Engineer: A site built mostly from loops mixes greasy side chains, charges and exposed backbone, so a binder has to cover the first without stranding the rest away from water. That is the problem on thioredoxin from Annandia.

The target sequence is MSKKNKNIINVENDNIDIILKKSNKLILLDFWASWCNPCKIQLSIIEEIYIEYYKKIEIYKINIDYNKNTVLKYNIKSIPTIFFFKCKKLLYKTNGIKNKKDLCNLINKFSEF

The starting binder, a 63-residue minibinder, is MKKYLRLIVEDYDGELIEVYLDLDNMEESLKLGIVSLIEDGEVYGYFLKENIKKDKPLEIVEI

This is the structural model for those sequences.
């Protein structure tokens, strides 16, 4: 029973900005909610990606029900939504489920710097 | 067959957003989020209801 129970960090209490300040790696933010079934599908894809890319990226989950100021600050209108950050800059925003191929292409594109 | 009511709503930025109300689960759809992205019969995303402009009437676009 080989379980890759890699725990992607849940950010709570609007703490993501502190995390963004400290890192110069590529950061993926996954905005989700427990009532959102497509968000759970997206999370499974992100977990597969993290196993492969953990040396290149940091990944954080942001539950919109527990990070309401963050949701307002970044104007999150739909879920799932993925943000790509590097060096405190938003590089890209997705809407709806994105497959592994498309996400990996974005990761490779943005990891060059 | 899953049946949705197709609606046009306006967000607070003035954008018109196409959403899909699940007729078999209307109470839940109105409470948290409304389906906003469907592909090949599968739900891919939800629009958050607090972004819907409440003083604008909903328009039904499918009969």
């Amino acid at each position: 029973m080989s379980k890759k129970n890699k725990n992607i960090i849940n950010v709570e209490n609007d703490n993501i900005d502190i995390i963004l300040k400290k890192s110069n790696k590529l950061i993926l933010l996954d905005f989700w909610a427990s009532w959102c079934n497509p968000c759970k599908i997206q999370l499974s894809i992100i977990e597969e990606i993290y196993i492969e890319y953990y040396k290149k990226i940091e990944i954080y989950k942001i539950n919109i029900d527990y990070n309401k100021n963050t949701v307002l600050k970044y104007n999150i209108k739909s879920i799932p939504t993925i943000f790509f950050f590097k060096c405190k800059k938003l590089l890209y925003k997705t809407n709806g489920i994105k497959n592994k191929k498309d996400l990996c292409n974005l990761i490779n594109k943005f990891s060059e710097f | 067959m899953k049946k949705y009511l197709r609606l046009i709503v306006e967000d607070y930025d003035g954008e018109l957003i196409e959403v899909y109300l699940d007729l078999d689960n209307m109470e839940e759809s109105l409470k948290l989020g409304i389906v906003s992205l469907i592909e090949d019969g599968e739900v891919y995303g939800y629009f958050l209801k607090e972004n819907i402009k409440k003083d604008k009437p909903l328009e039904i676009v499918e009969i």

Analyst: Every structure and binding effect here is predicted, and none is measured. The starting binder has no reliably modelled position on the target.

Engineer: Is the binder mutation F47→Q a gain or a loss for binding?

Analyst: A predicted loss. It trades an aromatic ring in strand 4 for a polar amide. Neither version docks convincingly, so contacts cannot explain it, and the start remains the working design.

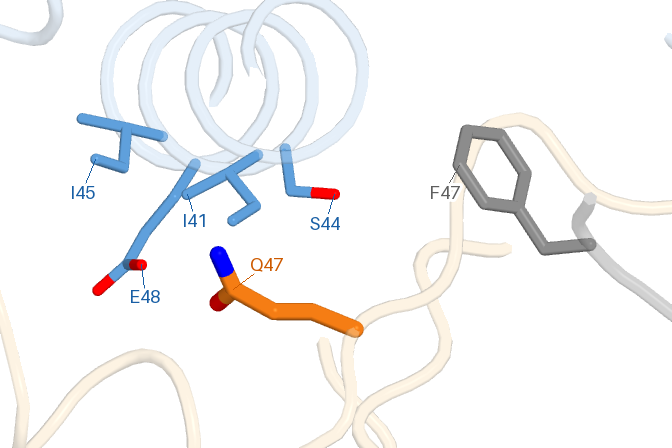
F47→Q near target I41, S44, I45 and E48, with the old binder laid onto the new pose, the old side chain gray, the new orange and target residues blue. Only one of the repeated predictions is pictured each time, with dashes for its possible hydrogen bonds; the description keeps to bonds found in a majority of the models.

Engineer: Would D11→Q with Y46→M count as affinity maturation?

Analyst: No, the pair erodes predicted affinity. Strand 1 loses a charge and strand 4 a ring, but placement stays uncertain and neither mutation can be singled out.

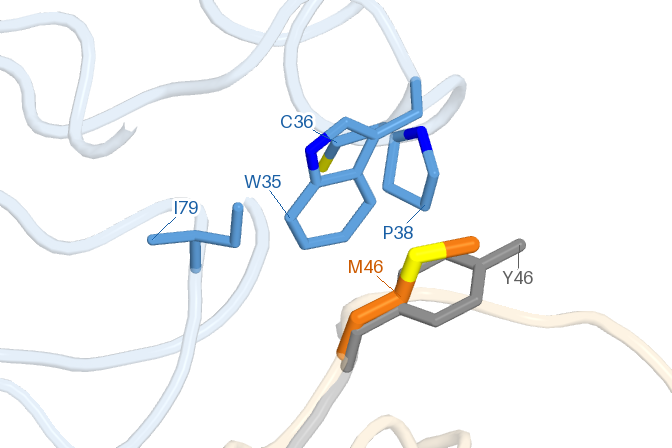
Y46→M with target W35, C36, P38 and I79.

Engineer: Your verdict on Y46→W: help, hindrance or neither?

Analyst: A hindrance in the model. A larger aromatic side chain still leaves the binder without a settled position, so there are no dependable contacts to interpret.

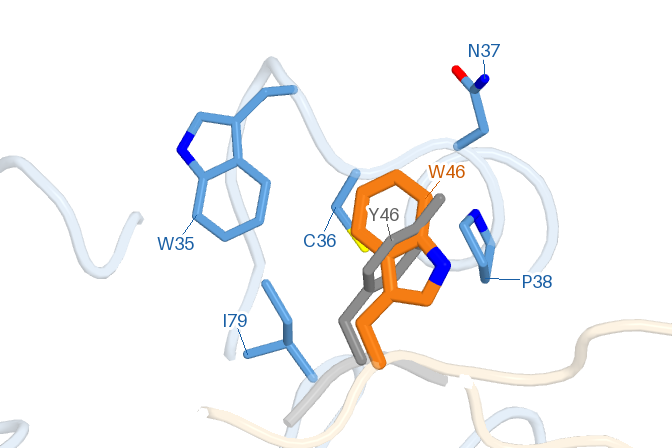
Y46→W with target W35, C36, N37, P38 and I79.

Engineer: Briefly: V43→F plus L48→R, and binding?

Analyst: Predicted to impair it. The variant adds bulk and positive charge to strand 4, and docking remains unresolved. The start stays the working design.

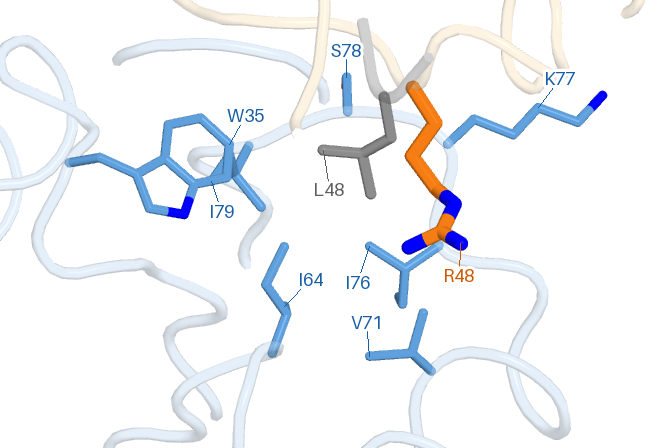
L48→R with target W35, I64, V71 and the stretch from I76 to I79.

Engineer: Does I34→K with V43→I bring a gain or a loss?

Analyst: A predicted gain, and this becomes the working design. The binder now has a credible placement. Its K34, in strand 3, lies against target W35, while its I43, in strand 4, grazes target P38. Lysine's hydrocarbon stem may cover the indole ring while its charged tip stays in water, though the two mutations share the credit.

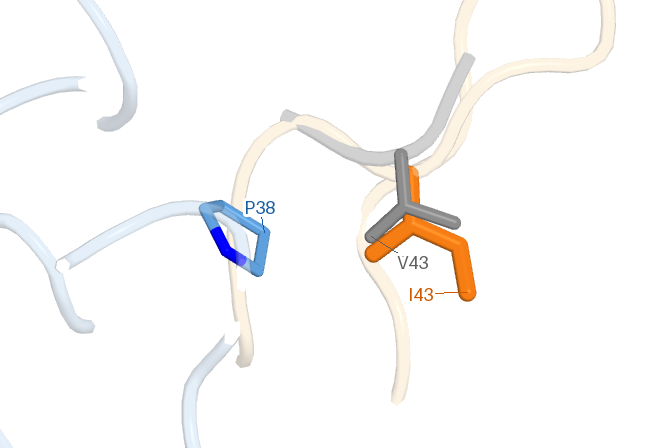
V43→I with target P38.

Engineer: Do L30→I and K49→I together mature affinity?

Analyst: Yes, by prediction, and both carry forward. Neither position, in helix 1 and a loop respectively, holds a steady target contact before or after. Elsewhere, binder D11 and D13 gain salt bridges to target K77, and binder I43 settles against target P38. In exchange, the backbone hydrogen bond from binder D11 to target K77 goes, as do binder Y12's hydrogen bond and packing with that lysine. I infer an indirect adjustment that favors charge pairing.

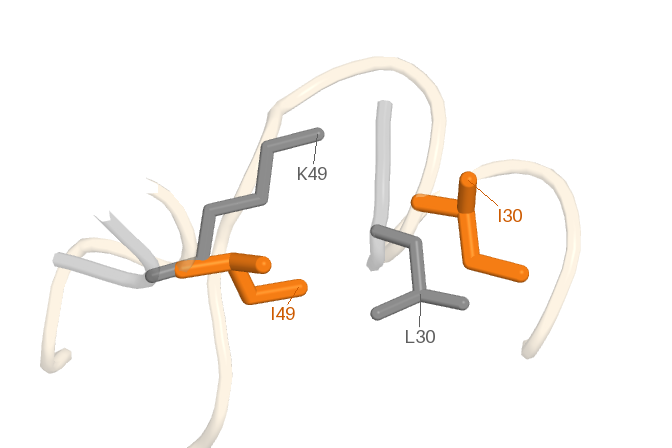
L30→I and K49→I, with no target residue close enough to draw.

Engineer: Does E50→K help, hinder or do neither?

Analyst: It hinders predicted binding badly. Binder E50 sits in a loop with no steady target contact, yet reversing its charge leaves the whole placement uncertain. The contacts do not explain that, and E50 stays.

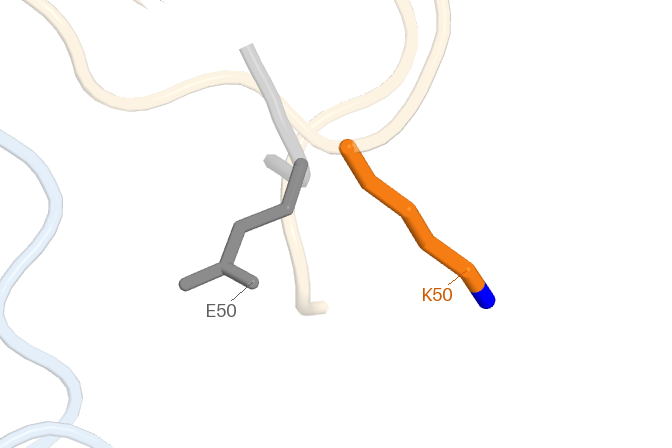
E50→K, with no target residue close enough to draw.

Engineer: In short, what does G45→A with F47→I do to binding?

Analyst: It severely impairs it in the model. In the working design, binder G45 skims target P38, I79 and P80, and binder F47 rests on target K77. The variant no longer docks reliably. A methyl group may crowd the close approach that glycine allows, or isoleucine may cover the lysine's stem less well than a flat ring.

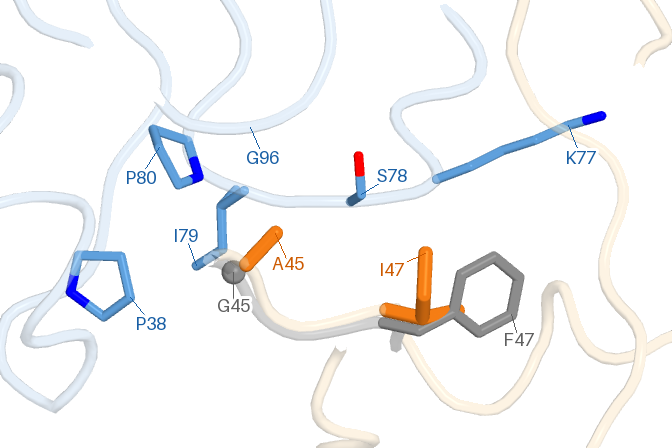
G45→A and F47→I with target P38, K77, S78, I79, P80 and G96.

Engineer: G45→Y with Y46→L: gain or loss?

Analyst: A large predicted loss. Binder Y46 normally nestles against target W35, C36 and P38, and its backbone hydrogen-bonds to the backbone of target I79. With the ring moved one position earlier, no dependable placement survives. Neighbors in a strand point opposite ways, so the new tyrosine probably cannot stand in for the old one.

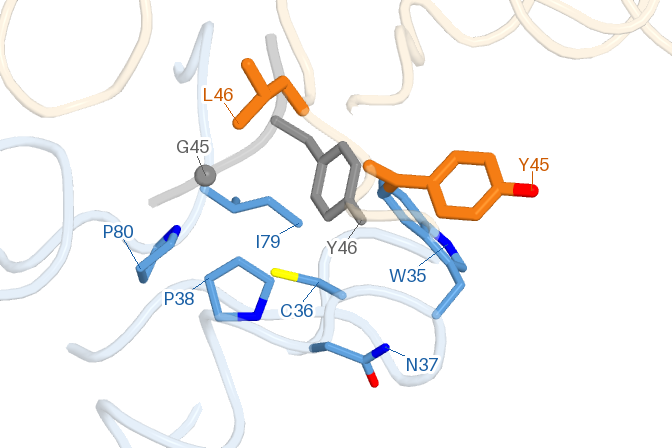
G45→Y and Y46→L with target W35, C36, N37, P38, I79 and P80.

Engineer: Would D13→Y with Y46→P be an affinity-maturing change?

Analyst: No, computed affinity erodes sharply, and the docking becomes uncertain. Tyrosine cannot replace binder D13's salt bridge to target K77. Proline removes the ring at binder position 46 and, lacking a backbone NH, suits strand pairing poorly. Either could be responsible.

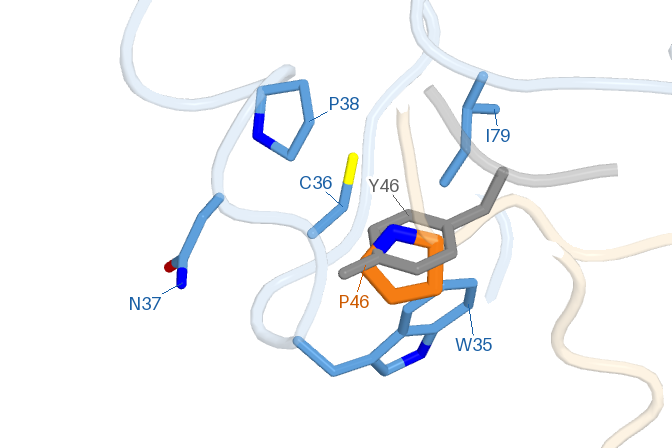
Y46→P with target W35, C36, N37, P38 and I79, the variant laid onto the earlier design's pose.

Engineer: What is your verdict on D55→F?

Analyst: A big help to predicted binding, and it joins the working design. Neither aspartate nor phenylalanine at this strand 5 position touches the target steadily, so contacts give no explanation. Phenylalanine generally suits strands better than aspartate and might steady the binder's fold, but that is conjecture.

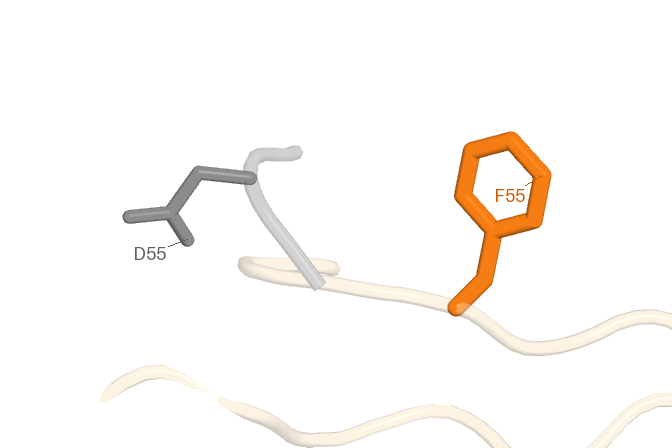
D55→F, with the old binder laid onto the new pose and no target residue close enough to draw.

Engineer: Briefly: Y12→E plus L48→I, and binding?

Analyst: Predicted to impair it greatly. Binder Y12, in a loop, has no steady contact, and the glutamate only brushes target N75. Binder I48 retains leucine's packing against target I64 and K77 and its backbone hydrogen bond to the latter. Such similar contacts leave the drop unexplained, and neither mutation is kept.

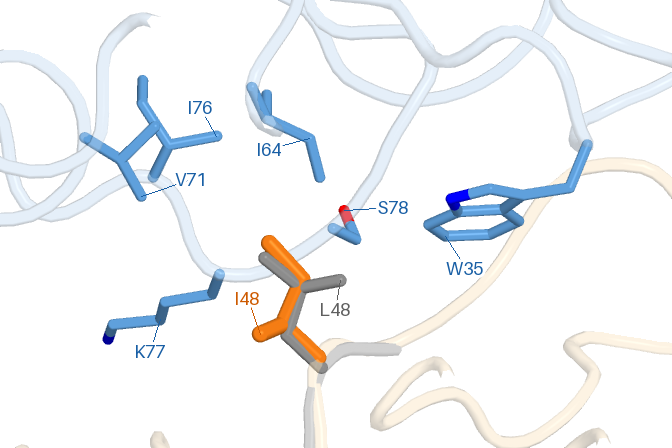
L48→I with target W35, I64, V71, I76, K77 and S78.

Engineer: Is M26→L with E50→K a gain or a loss?

Analyst: Seemingly neither; the prediction is about level, and the working design stands. Binder position 26, in helix 1, stays off the target, while position 50 now grazes target V71 with either charge. E50→K was very costly earlier, so its effect appears to depend on context, perhaps on binder F55 or the accompanying L26.

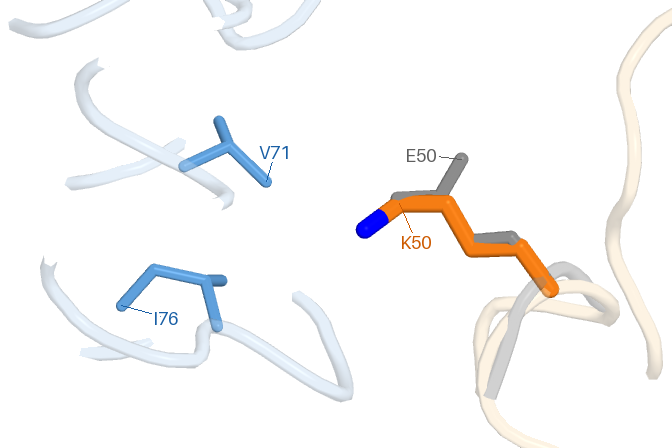
E50→K with target V71 and I76.

Engineer: Does Y46→N with F47→L mature affinity?

Analyst: No, it erodes predicted affinity heavily, and the binder loses its defined placement. Gone are the ring against target W35, C36 and P38 and the ring against target K77. The smaller replacements probably cover too little surface, although their separate costs are unknown.

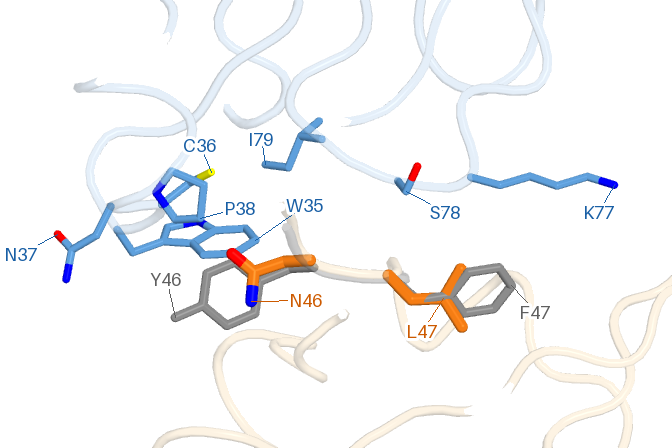
Y46→N and F47→L with target W35, C36, N37, P38, K77, S78 and I79.

Engineer: Help, hindrance or neither for L37→I with G45→V?

Analyst: A major hindrance, as modelled. Binder position 37, in strand 3, loses its faint contact with target S78. Binder V45 presses on target S78 and I79, where glycine lightly met P38, I79 and P80, and binder D11 stops packing against target K77. The valine may nudge the strand out of its seat, so added contact need not mean better fit.

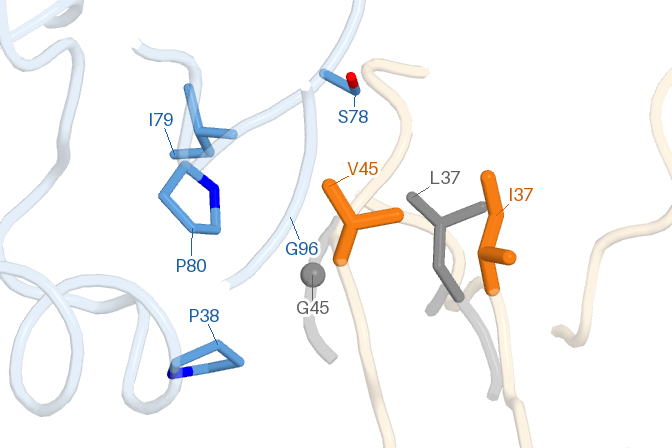
G45→V and L37→I with target P38, S78, I79, P80 and G96.

Engineer: K34→L and binding?

Analyst: It strongly impairs the predicted binding. Leucine still lies on target W35, and binder L48 gains contact with that ring too, so lost packing is not the evident cause. Lysine's reach or charged tip may suit this spot better than a branched hydrophobe, which also fits the start's isoleucine. K34 stays.

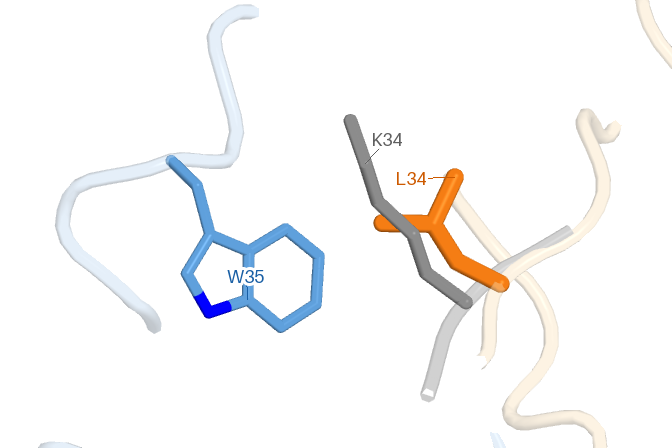
K34→L with target W35.

Engineer: Do L32→F and F55→K make a gain or a loss?

Analyst: A steep loss in the prediction. Binder position 32, in helix 1, meets target W35 either way, and position 55 still has no steady contact. Binder D11 and D13 lose their salt bridges to target K77, and D11 trades its packing there for a backbone hydrogen bond. Binder Y12 now leans on target K77 and K93. That largely undoes the earlier shift toward charge pairing, which may explain the drop, but either mutation could drive it.

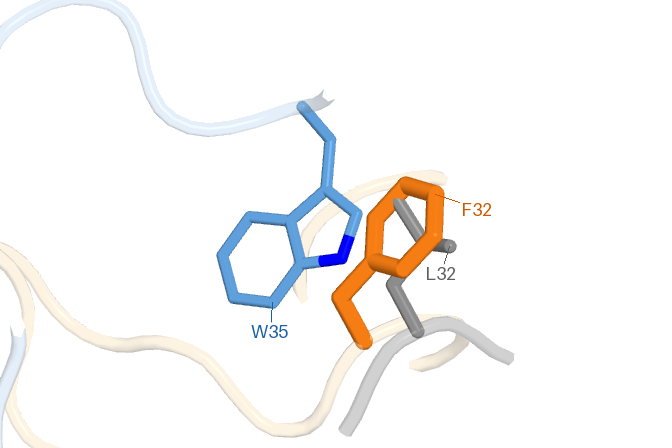
L32→F with target W35.

Engineer: Would L37→I alone count as affinity maturation?

Analyst: No, it erodes computed affinity. Both side chains only skim target S78, so contacts say little. The loss is smaller than when G45→V came with it, suggesting that the valine added a cost of its own.

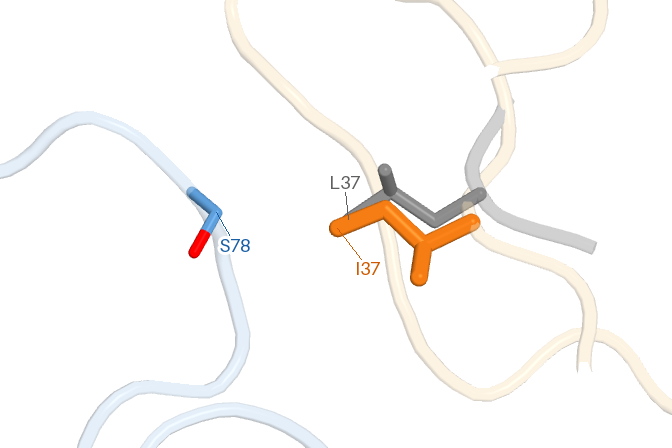
L37→I with target S78.

Engineer: Which design comes out best overall?

Analyst: The one carrying L30→I, I34→K, V43→I, K49→I and D55→F. It has a confidently modelled interface and far better predicted binding than the start.

Its sequence is MKKYLRLIVEDYDGELIEVYLDLDNMEESIKLGKVSLIEDGEIYGYFLIENIKKFKPLEIVEI

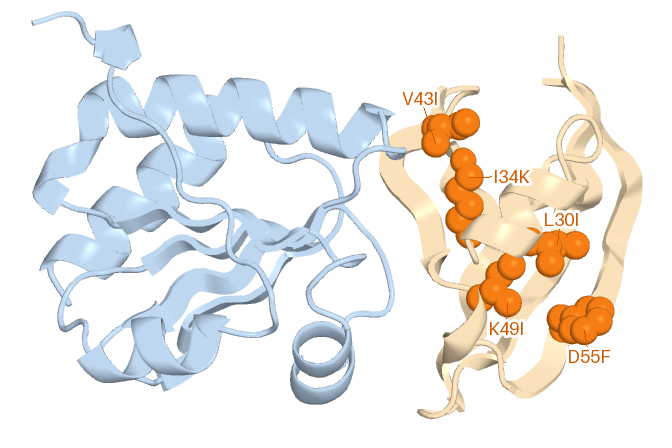
The final complex, with the target pale blue, the binder pale orange and side chains that differ from the start as orange spheres.

Engineer: What does this target want from a binder?

Analyst: The predictions favor a strand that pairs with the target's backbone, binder Y46 to target I79 and binder L48 to target K77. Along it, they favor tyrosine at 46 against target W35, C36 and P38, phenylalanine at 47 on target K77, leucine at 48 against target I64 and K77, and glycine at 45. Target K77 also takes salt bridges from binder D11 and D13 and packing from binder N51, while target W35 is covered by binder L32 and K34. Most of these preferences rest on contacts and paired mutations, so they are not individually established.

Single mutations support lysine over leucine at binder position 34, leucine over isoleucine at 37, and phenylalanine over aspartate at 55, away from the interface. The predictions argue against adding a side chain at 45, removing the rings at 46 and 47, or disturbing the acidic pair around target K77.